# Nanobody substitutions against a bacterial DZANK-type domain-containing protein

Target sequence: MNHMKRYALCPVCNFFVPAESEEQFCPICGAKLIRECLHCGKPITNPYDRFCPFCGEPYRKKHSRGKSKGKNL

Starting nanobody, numbered sequentially like the target: EVQLLESGGGLVQPGGSLRLSCAASGRTISTISMAWFRQAPGKERELVSEIGISGRTRYADSVKGRFTISRDNSKNTLYLQMNSLKPEDTAVYYCNALYYEGGLLLDYWGQGTLVTVSS

Folding the sequences together gives this model.
Amino acid sequence: MNHMKRYALCPVCNFFVPAESEEQFCPICGAKLIRECLHCGKPITNPYDRFCPFCGEPYRKKHSRGKSKGKNL
Amino acid sequence: EVQLLESGGGLVQPGGSLRLSCAASGRTISTISMAWFRQAPGKERELVSEIGISGRTRYADSVKGRFTISRDNSKNTLYLQMNSLKPEDTAVYYCNALYYEGGLLLDYWGQGTLVTVSS
């Protein structure tokens, strides 16, 4: 179906919105929302899927907080 | 892990153009999602543009038609071509990478490059 809706989902928690929504960050946990599988690049068409239906990669993973370079002295 | 270094910022008059570069090292960028964000003084960081693994692009409404995101995999570099610049585009511009590695979600940011649009 070429008319399937697309979504943005939090790759850490259960939050999601339609893909055309303006949110860039999850309001629950702060993680950047994803609009496609970060492994294969296919769009997200069912936000309740635990795994990408095209490549099998889990949509949600533990977040390792990569920081920009800024350090306590 | 990836290291990101932005460059190409500077002072430009309204209506001018700049091209920002984000040189990546430690990981090829062809397999990861990348974006440009910006932050003006006293404001929250906002999305400017994003390019996915598929090559699909997104733009903030405020920059559509004026800015173009692209990447050159042979140089491992992300670009932002900024045309028809306005004073409202004044901000520090940040490069962002988001990808999976080792079962973890990794989210990295560069240090930023300043763009000032002023007469």

All structures and binding outcomes described here were computed, not measured.

## Candidate 1

The binder received arginine in place of Thr31, glutamine in place of Arg58, and tryptophan in place of both Tyr99 and Tyr100. Thr31 and Tyr99 had grazed target Leu38, while Arg58 had hydrogen-bonded to target Gln24 and lain against Arg35. Tyr100, in CDR3, had packed against target Leu38, Glu57 and Lys61 and bonded to the backbone of Pro58 and Tyr59.

Predicted association was strongly disfavored relative to the starting design. No reliable pose emerged, although losing the Tyr100 hydroxyl may have contributed.

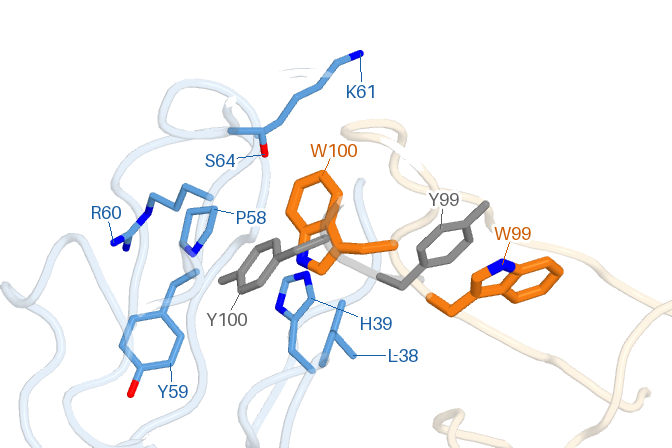
Tryptophan at binder positions 99 and 100 near target Leu38, Pro58 and Tyr59, with old side chains gray, new ones orange and target residues blue. Throughout, dashed lines are the polar contacts of just the one model drawn; some don't hold up in repeat predictions, and the text doesn't count them.

## Candidate 2

Leucine was introduced in place of Ser54, which had hydrogen-bonded to target Glu36, and glutamine in place of Gly103, which had skimmed target Lys61 and Lys62.

Predicted affinity fell sharply, and the binder could not be placed with confidence. Leucine cannot reproduce serine's side-chain hydrogen bond, but its effect was not isolated.

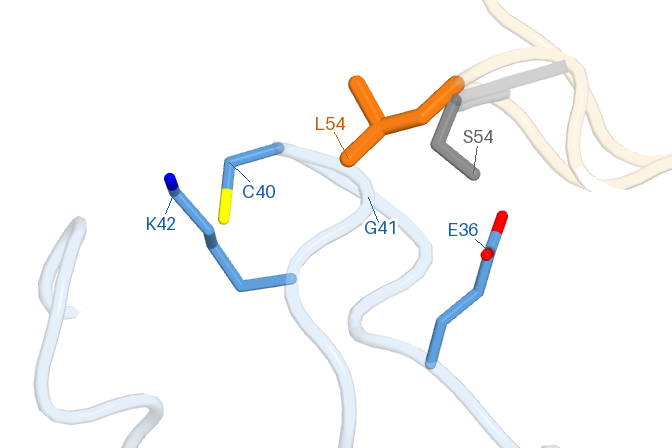
Leucine in place of Ser54, overlaid on the earlier pose near target Glu36.

## Candidate 3

This candidate carried tyrosine in place of Arg56, methionine in place of Leu98, histidine in place of Asp107 and asparagine in place of Tyr108. On the target, Arg56 had formed a salt bridge with Glu36, Leu98 had packed against Lys32 and Leu38, Asp107 had lightly touched Lys32, His63, Ser64 and Gly66, and Tyr108 had rested on Gly66.

With these substitutions, the nanobody became a weaker predicted binder. Met98 additionally reached target Ile34 and His107 packed against Lys32 and His63, but Tyr56 merely leaned on Glu36 and Asn108 only grazed Ser68. The lost salt bridge and aromatic packing may have outweighed the gains.

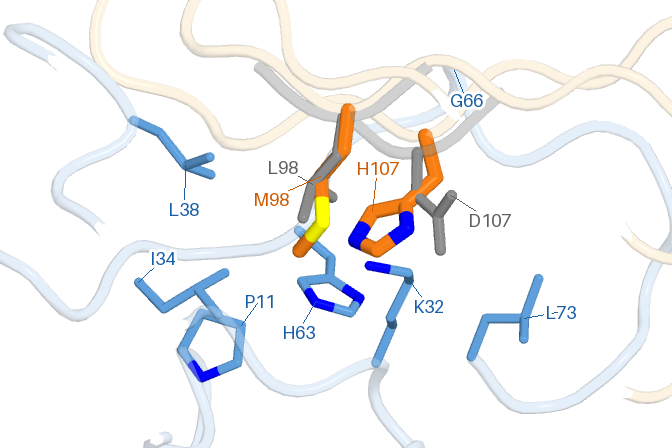
Histidine in place of Asp107 and methionine in place of Leu98, near target Lys32, Ile34 and His63.

## Candidate 4

Aspartate was put in place of Arg58, the CDR2 neighbor of target Gln24 and Arg35, and glutamate in place of Leu106, which had brushed target Ser64.

The pair greatly weakened predicted binding and left no dependable pose. Replacing the like-charged pairing with target Arg35 by an opposite charge was therefore not sufficient in this combination.

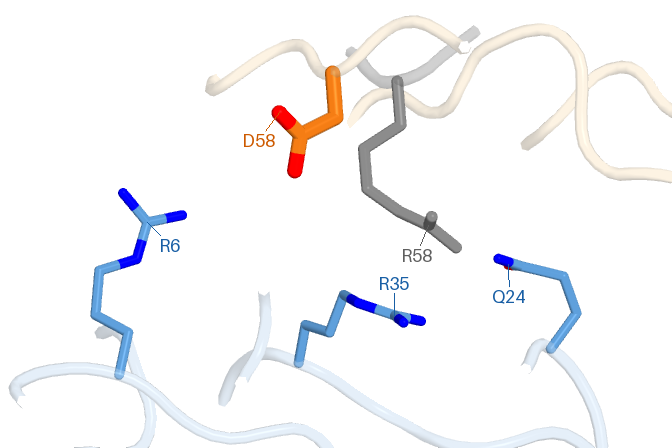
Aspartate in place of Arg58, near target Arg6, Gln24 and Arg35.

## Candidate 5

The substitutions were asparagine in place of Thr31, serine in place of Arg56, tyrosine in place of Arg58 and glycine in place of Leu106. The two arginines had engaged target Glu36, Gln24 and Arg35, whereas the other residues had been peripheral.

Modeled association was heavily disfavored relative to the starting design, with no well-defined complex. Removing both arginines plausibly cost CDR2 polar contacts.

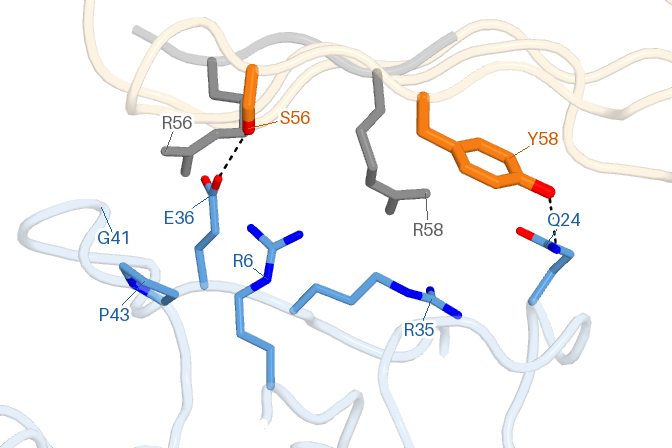
Serine in place of Arg56 and tyrosine in place of Arg58, near target Gln24, Arg35 and Glu36.

## Candidate 6

Tyrosine in place of Arg58 was combined with arginine in place of Leu98, tryptophan in place of Tyr100 and alanine in place of Asp107. Leu98 and Tyr100 had both packed against target Leu38, Arg58 had bonded to Gln24, and Asp107 had made only glancing contacts.

Expected affinity dropped steeply, and no trustworthy pose was obtained. Arg98 may have been ill-suited to a site bordered by the target's hydrophobic Leu38 and positive Lys32.

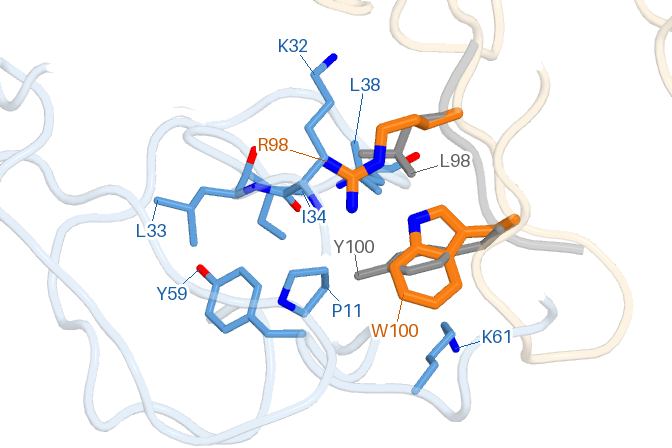
Tryptophan in place of Tyr100 and arginine in place of Leu98, overlaid on the earlier pose near target Lys32, Leu38 and Tyr59.

## Candidate 7

Methionine was introduced in place of Ile53, and glutamine in place of Leu104. Ile53 had packed against target Leu38 and His39 and made a backbone hydrogen bond to Glu36; Leu104 had lain against target Lys62 and Ser64.

Once these were introduced, the nanobody was predicted to bind less tightly. Its placement was uncertain, so contacts could not explain the decline.

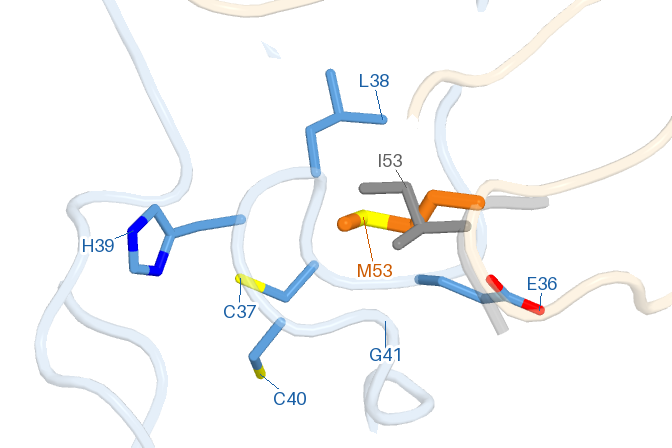
Methionine in place of Ile53, near target Glu36, Leu38 and His39.

## Candidate 8

The binder received lysine in place of Arg58, serine in place of Asn96, glutamate in place of Gly103 and arginine in place of Leu105. Arg58 and Asn96 had bonded to target Gln24 and Lys32, respectively, and Gly103 had been marginal. Leu105 had packed against target Pro11 and His63 while pairing its backbone with Lys62 and Ser64.

These substitutions severely weakened modeled binding, and no convincing pose remained. A charge at position 105 may have disturbed the packing beside the paired backbones.

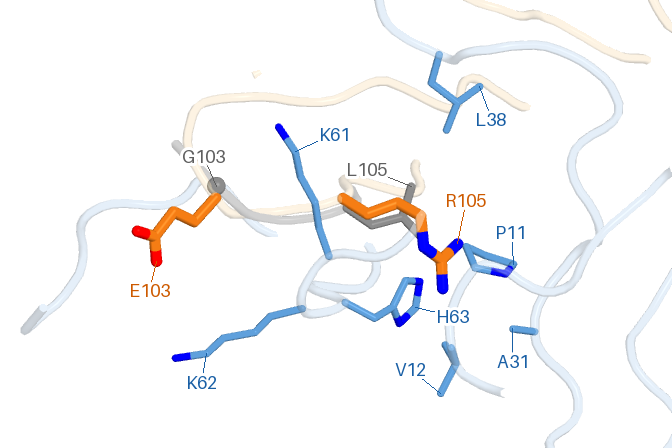
Arginine in place of Leu105 and glutamate in place of Gly103, near target Pro11, Lys62 and His63.

## Candidate 9

This candidate carried tyrosine in place of Ser33, arginine in place of Gly103, isoleucine in place of Leu106 and phenylalanine in place of Tyr108. Tyr108 had rested on target Gly66. The others had only brushed the target: Ser33 at Lys32 and Leu38, Gly103 at Lys61 and Lys62, and Leu106 at Ser64.

Predicted association was favored over the starting design, and all four substitutions were carried forward. Tyr33 packed against and hydrogen-bonded to target Lys32, Arg103 paired its backbone with Lys62, and Phe108 lay along Gly66, Lys67 and Ser68. Ile106 remained peripheral. Binder Leu4 and Gly102 gained backbone hydrogen bonds to target Ser68 and Lys61, while Ser54 and Arg58 lost their bonds to Glu36 and Gln24. Fuller engagement of the target strand from Lys62 to Lys67, together with the Tyr33 contact, probably outweighed those losses.

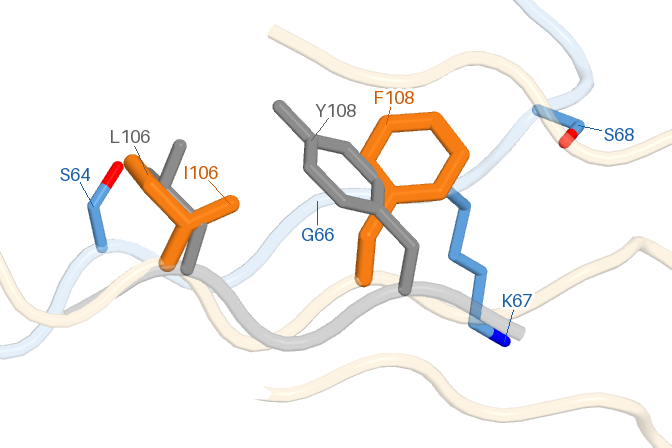
Phenylalanine in place of Tyr108 and isoleucine in place of Leu106, beside target Ser64, Gly66, Lys67 and Ser68.

## Candidate 10

Candidate 9 was given phenylalanine in place of Leu98, tryptophan in place of Arg103, leucine in place of Ile106 and tyrosine in place of Phe108. These positions had contacted target Lys32 and Leu38, Lys62, Ser64, and Gly66 through Ser68, respectively.

Computed affinity fell far below that of the best design so far. Phe98 added contact with target Ile34 and Trp103 kept the backbone bond, but Tyr108 packed only against Gly66. Binder Trp109 lost its backbone bond to that glycine, and Leu104 lost its packing on target Ser64, suggesting a looser hold on the strand.

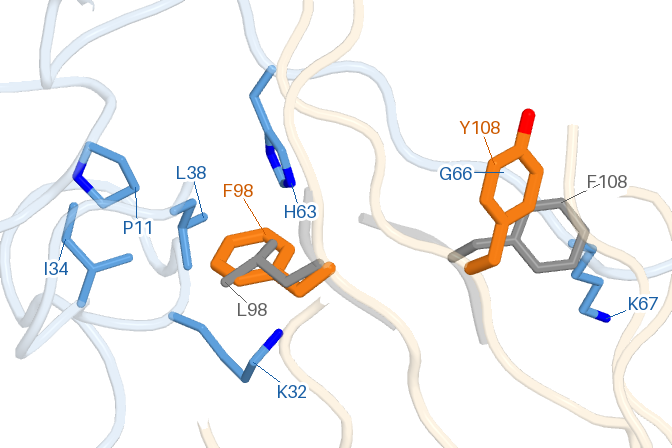
Phenylalanine in place of Leu98 and tyrosine in place of Phe108, near target Lys32, Ile34 and Gly66.

## Candidate 11

The substitutions were tyrosine in place of Leu98, tryptophan in place of Tyr100, aspartate in place of Arg103 and glutamate in place of Leu104. The first two had flanked target Leu38, with Tyr100 also bonding to the Pro58 and Tyr59 backbone; the last two had engaged target Lys62.

With these in place, the nanobody became a weaker predicted binder than candidate 9. The pose shifted: Tyr98 bonded to the backbone of target Lys32, and Glu104 formed a salt bridge with Lys69. However, Trp100 lacked the tyrosine's hydrogen bonds, and binder positions 103 and 105 no longer paired with target Lys62, which probably cost more.

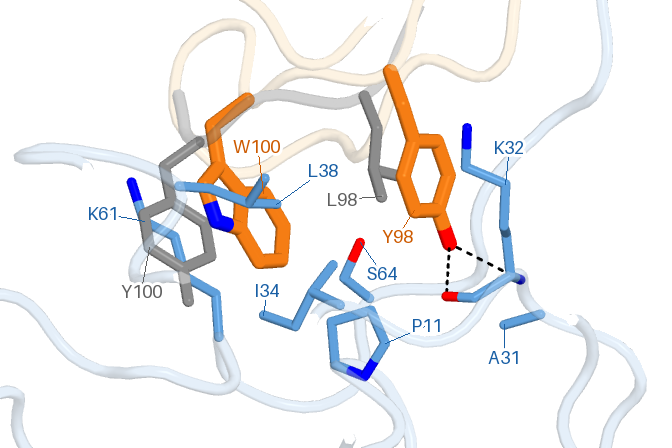
Tryptophan in place of Tyr100 and tyrosine in place of Leu98, near target Lys32, Leu38 and Lys61.

## Candidate 12

The binder received serine in place of Gly52, leucine in place of Ile53, tyrosine in place of Leu98 and aspartate in place of Gly102. Gly52 had grazed target Glu36, Ile53 and Leu98 had packed against Leu38, and Gly102 had made a backbone bond to Lys61.

The set markedly weakened predicted binding and gave no credible pose. Replacing two glycines may have restricted the loop conformations available.

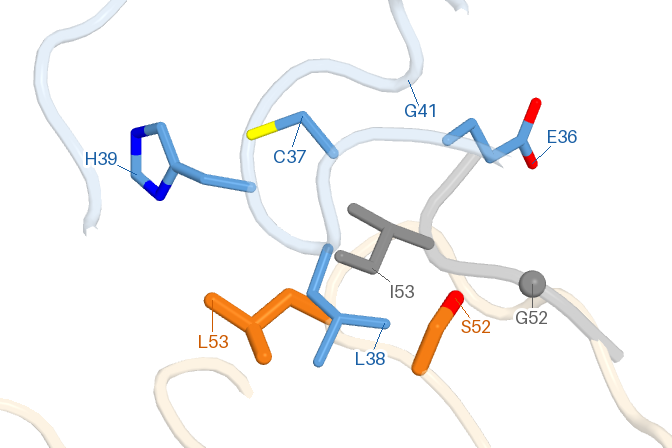
Leucine in place of Ile53 and serine in place of Gly52, near target Glu36 and Leu38.

## Candidate 13

Tryptophan was put in place of Tyr33, a partner of target Lys32, and lysine in place of Leu105, which had packed against target Pro11 and His63.

Predicted association was strongly disfavored relative to the best design so far, and the pose was unresolved. As in candidate 8, a charge at position 105 was a possible cause, as was the loss of the Tyr33 hydroxyl.

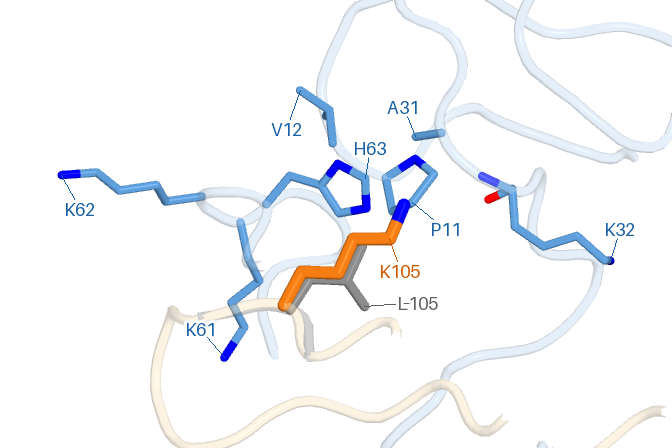
Lysine in place of Leu105, overlaid on the earlier pose near target Pro11 and His63.

## Candidate 14

This candidate carried serine in place of Gly52, serine in place of Arg58, proline in place of Leu105 and leucine in place of Phe108. The first two had lain by target Glu36 and Arg35, and the last two along the target strand.

Modeled affinity declined steeply, without a reliable complex. Proline lacks a backbone amide hydrogen and probably interrupted the strand pairing.

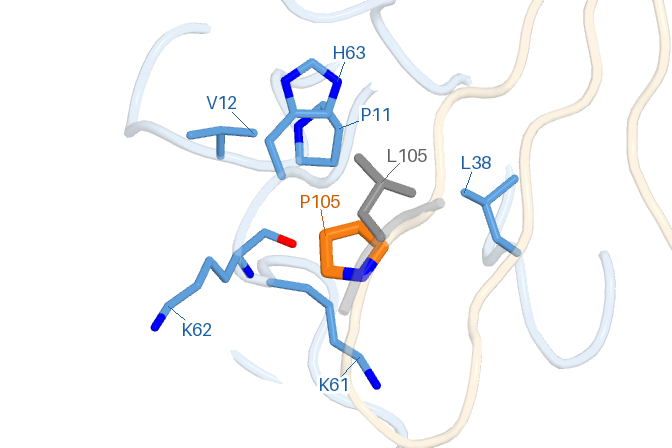
Proline in place of Leu105, overlaid on the earlier pose near target Pro11, Lys62 and His63.

## Candidate 15

Aspartate was introduced in place of Thr31, which had no persistent target contact. Valine went in place of Ile53, which had packed against target Leu38 and Gly41 and made a backbone bond to Glu36.

Once both were introduced, the nanobody became a tighter predicted binder than candidate 9, and both were retained. Val53 preserved the isoleucine's contacts, Asp31 stayed clear of the target, and binder Tyr33 gained packing against target Leu38. The smaller valine may have let neighboring residues settle closer, or aspartate may have complemented the target's net positive charge; neither was tested alone.

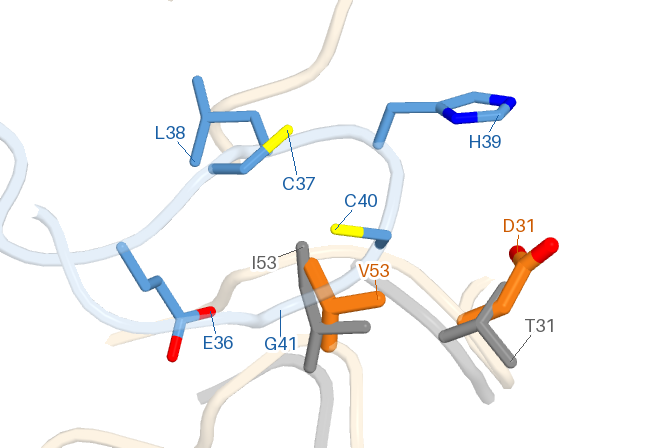
Valine in place of Ile53 and aspartate in place of Thr31, with target Glu36, Leu38 and Gly41.

## Candidate 16

Candidate 15 received aspartate in place of Arg103, glutamate in place of Leu104, threonine in place of Asp107 and tyrosine in place of Phe108. All four had lined the target strand. Asp107 by then formed a salt bridge with target Arg65, a hydrogen bond to His63 and backbone bonds with Ser64 and Gly66.

The substitutions greatly weakened expected binding. In a shifted pose, Thr107 made no lasting contact, Asp103 and Glu104 only skimmed the target, and Tyr108 moved to target Lys69. Disrupted strand pairing was the likely cause.

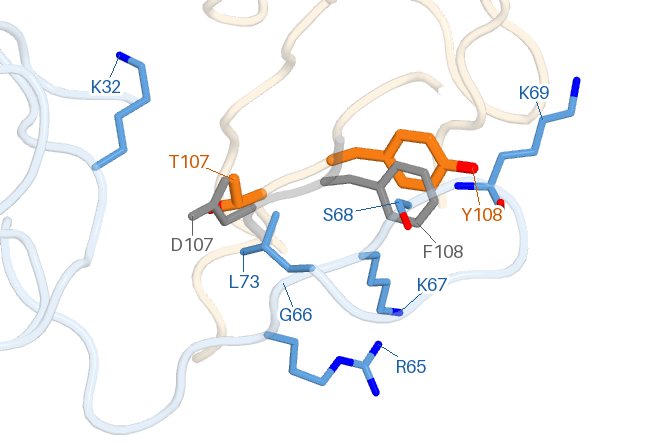
Threonine in place of Asp107 and tyrosine in place of Phe108, near target Arg65, Gly66 and Lys69.

## Candidate 17

The substitutions were methionine in place of Tyr33, tryptophan in place of Leu98, phenylalanine in place of Tyr100 and glycine in place of Asp107. The first three had surrounded target Leu38, and Asp107 had paired with target Arg65.

Predicted association was heavily disfavored relative to the best design so far, with no dependable pose. Removing two hydroxyls and a carboxylate probably eliminated several polar anchors at once.

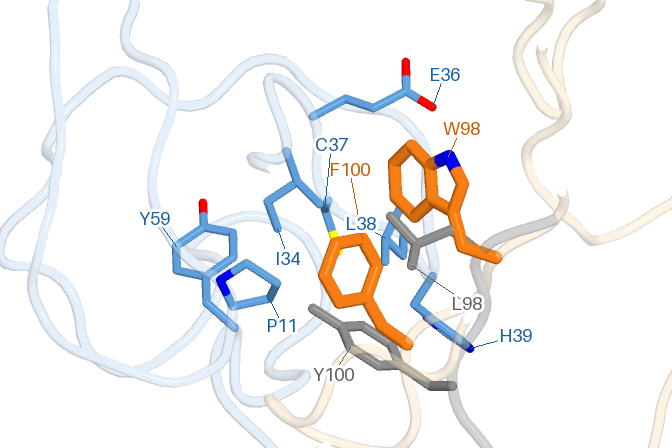
Phenylalanine in place of Tyr100 and tryptophan in place of Leu98, overlaid on the earlier pose near target Ile34, Leu38 and Tyr59.

## Final design and target preferences

Candidate 15 was best overall and was predicted to bind far better than the starting design, with moderate confidence in its interface. It carried Asp31, Tyr33, Val53, Arg103, Ile106 and Phe108.

Final sequence: EVQLLESGGGLVQPGGSLRLSCAASGRTISDIYMAWFRQAPGKERELVSEIGVSGRTRYADSVKGRFTISRDNSKNTLYLQMNSLKPEDTAVYYCNALYYEGRLLIDFWGQGTLVTVSS

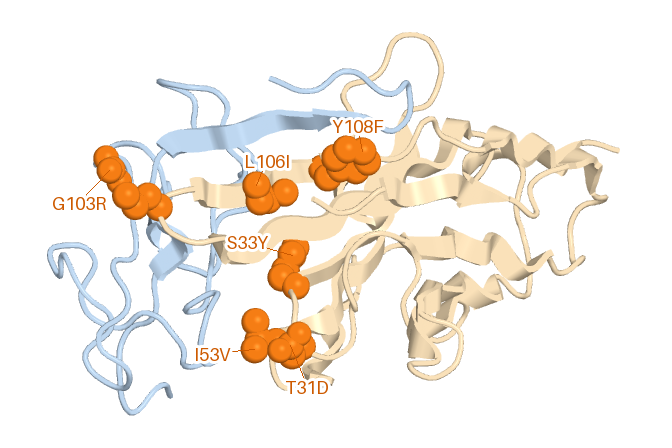
The final complex, with the target pale blue, the binder pale orange and side chains differing from the start as orange spheres.

The predictions favored a binder that paired its backbone with target Lys62, Ser64, Gly66 and Ser68 through positions 103, 105, 107 and 109. Along this stretch, they favored leucine at 104 and 105, aspartate at 107 facing target His63 and Arg65, and phenylalanine at 108. Around target Lys32 and Leu38, they favored tyrosine at binder position 33, a compact branched side chain at 53, leucine at 98, and tyrosine at 100, which also bonded to the target backbone.

Disfavored designs included those with a charge or proline at 105, larger residues at 98, acidic residues at 103 and 104, or any tested replacement of Tyr100 or Asp107. Replacing Arg58 also always accompanied a predicted loss, which its sparse final contacts did not explain. Because every candidate combined substitutions, these preferences remained inferences about individual positions.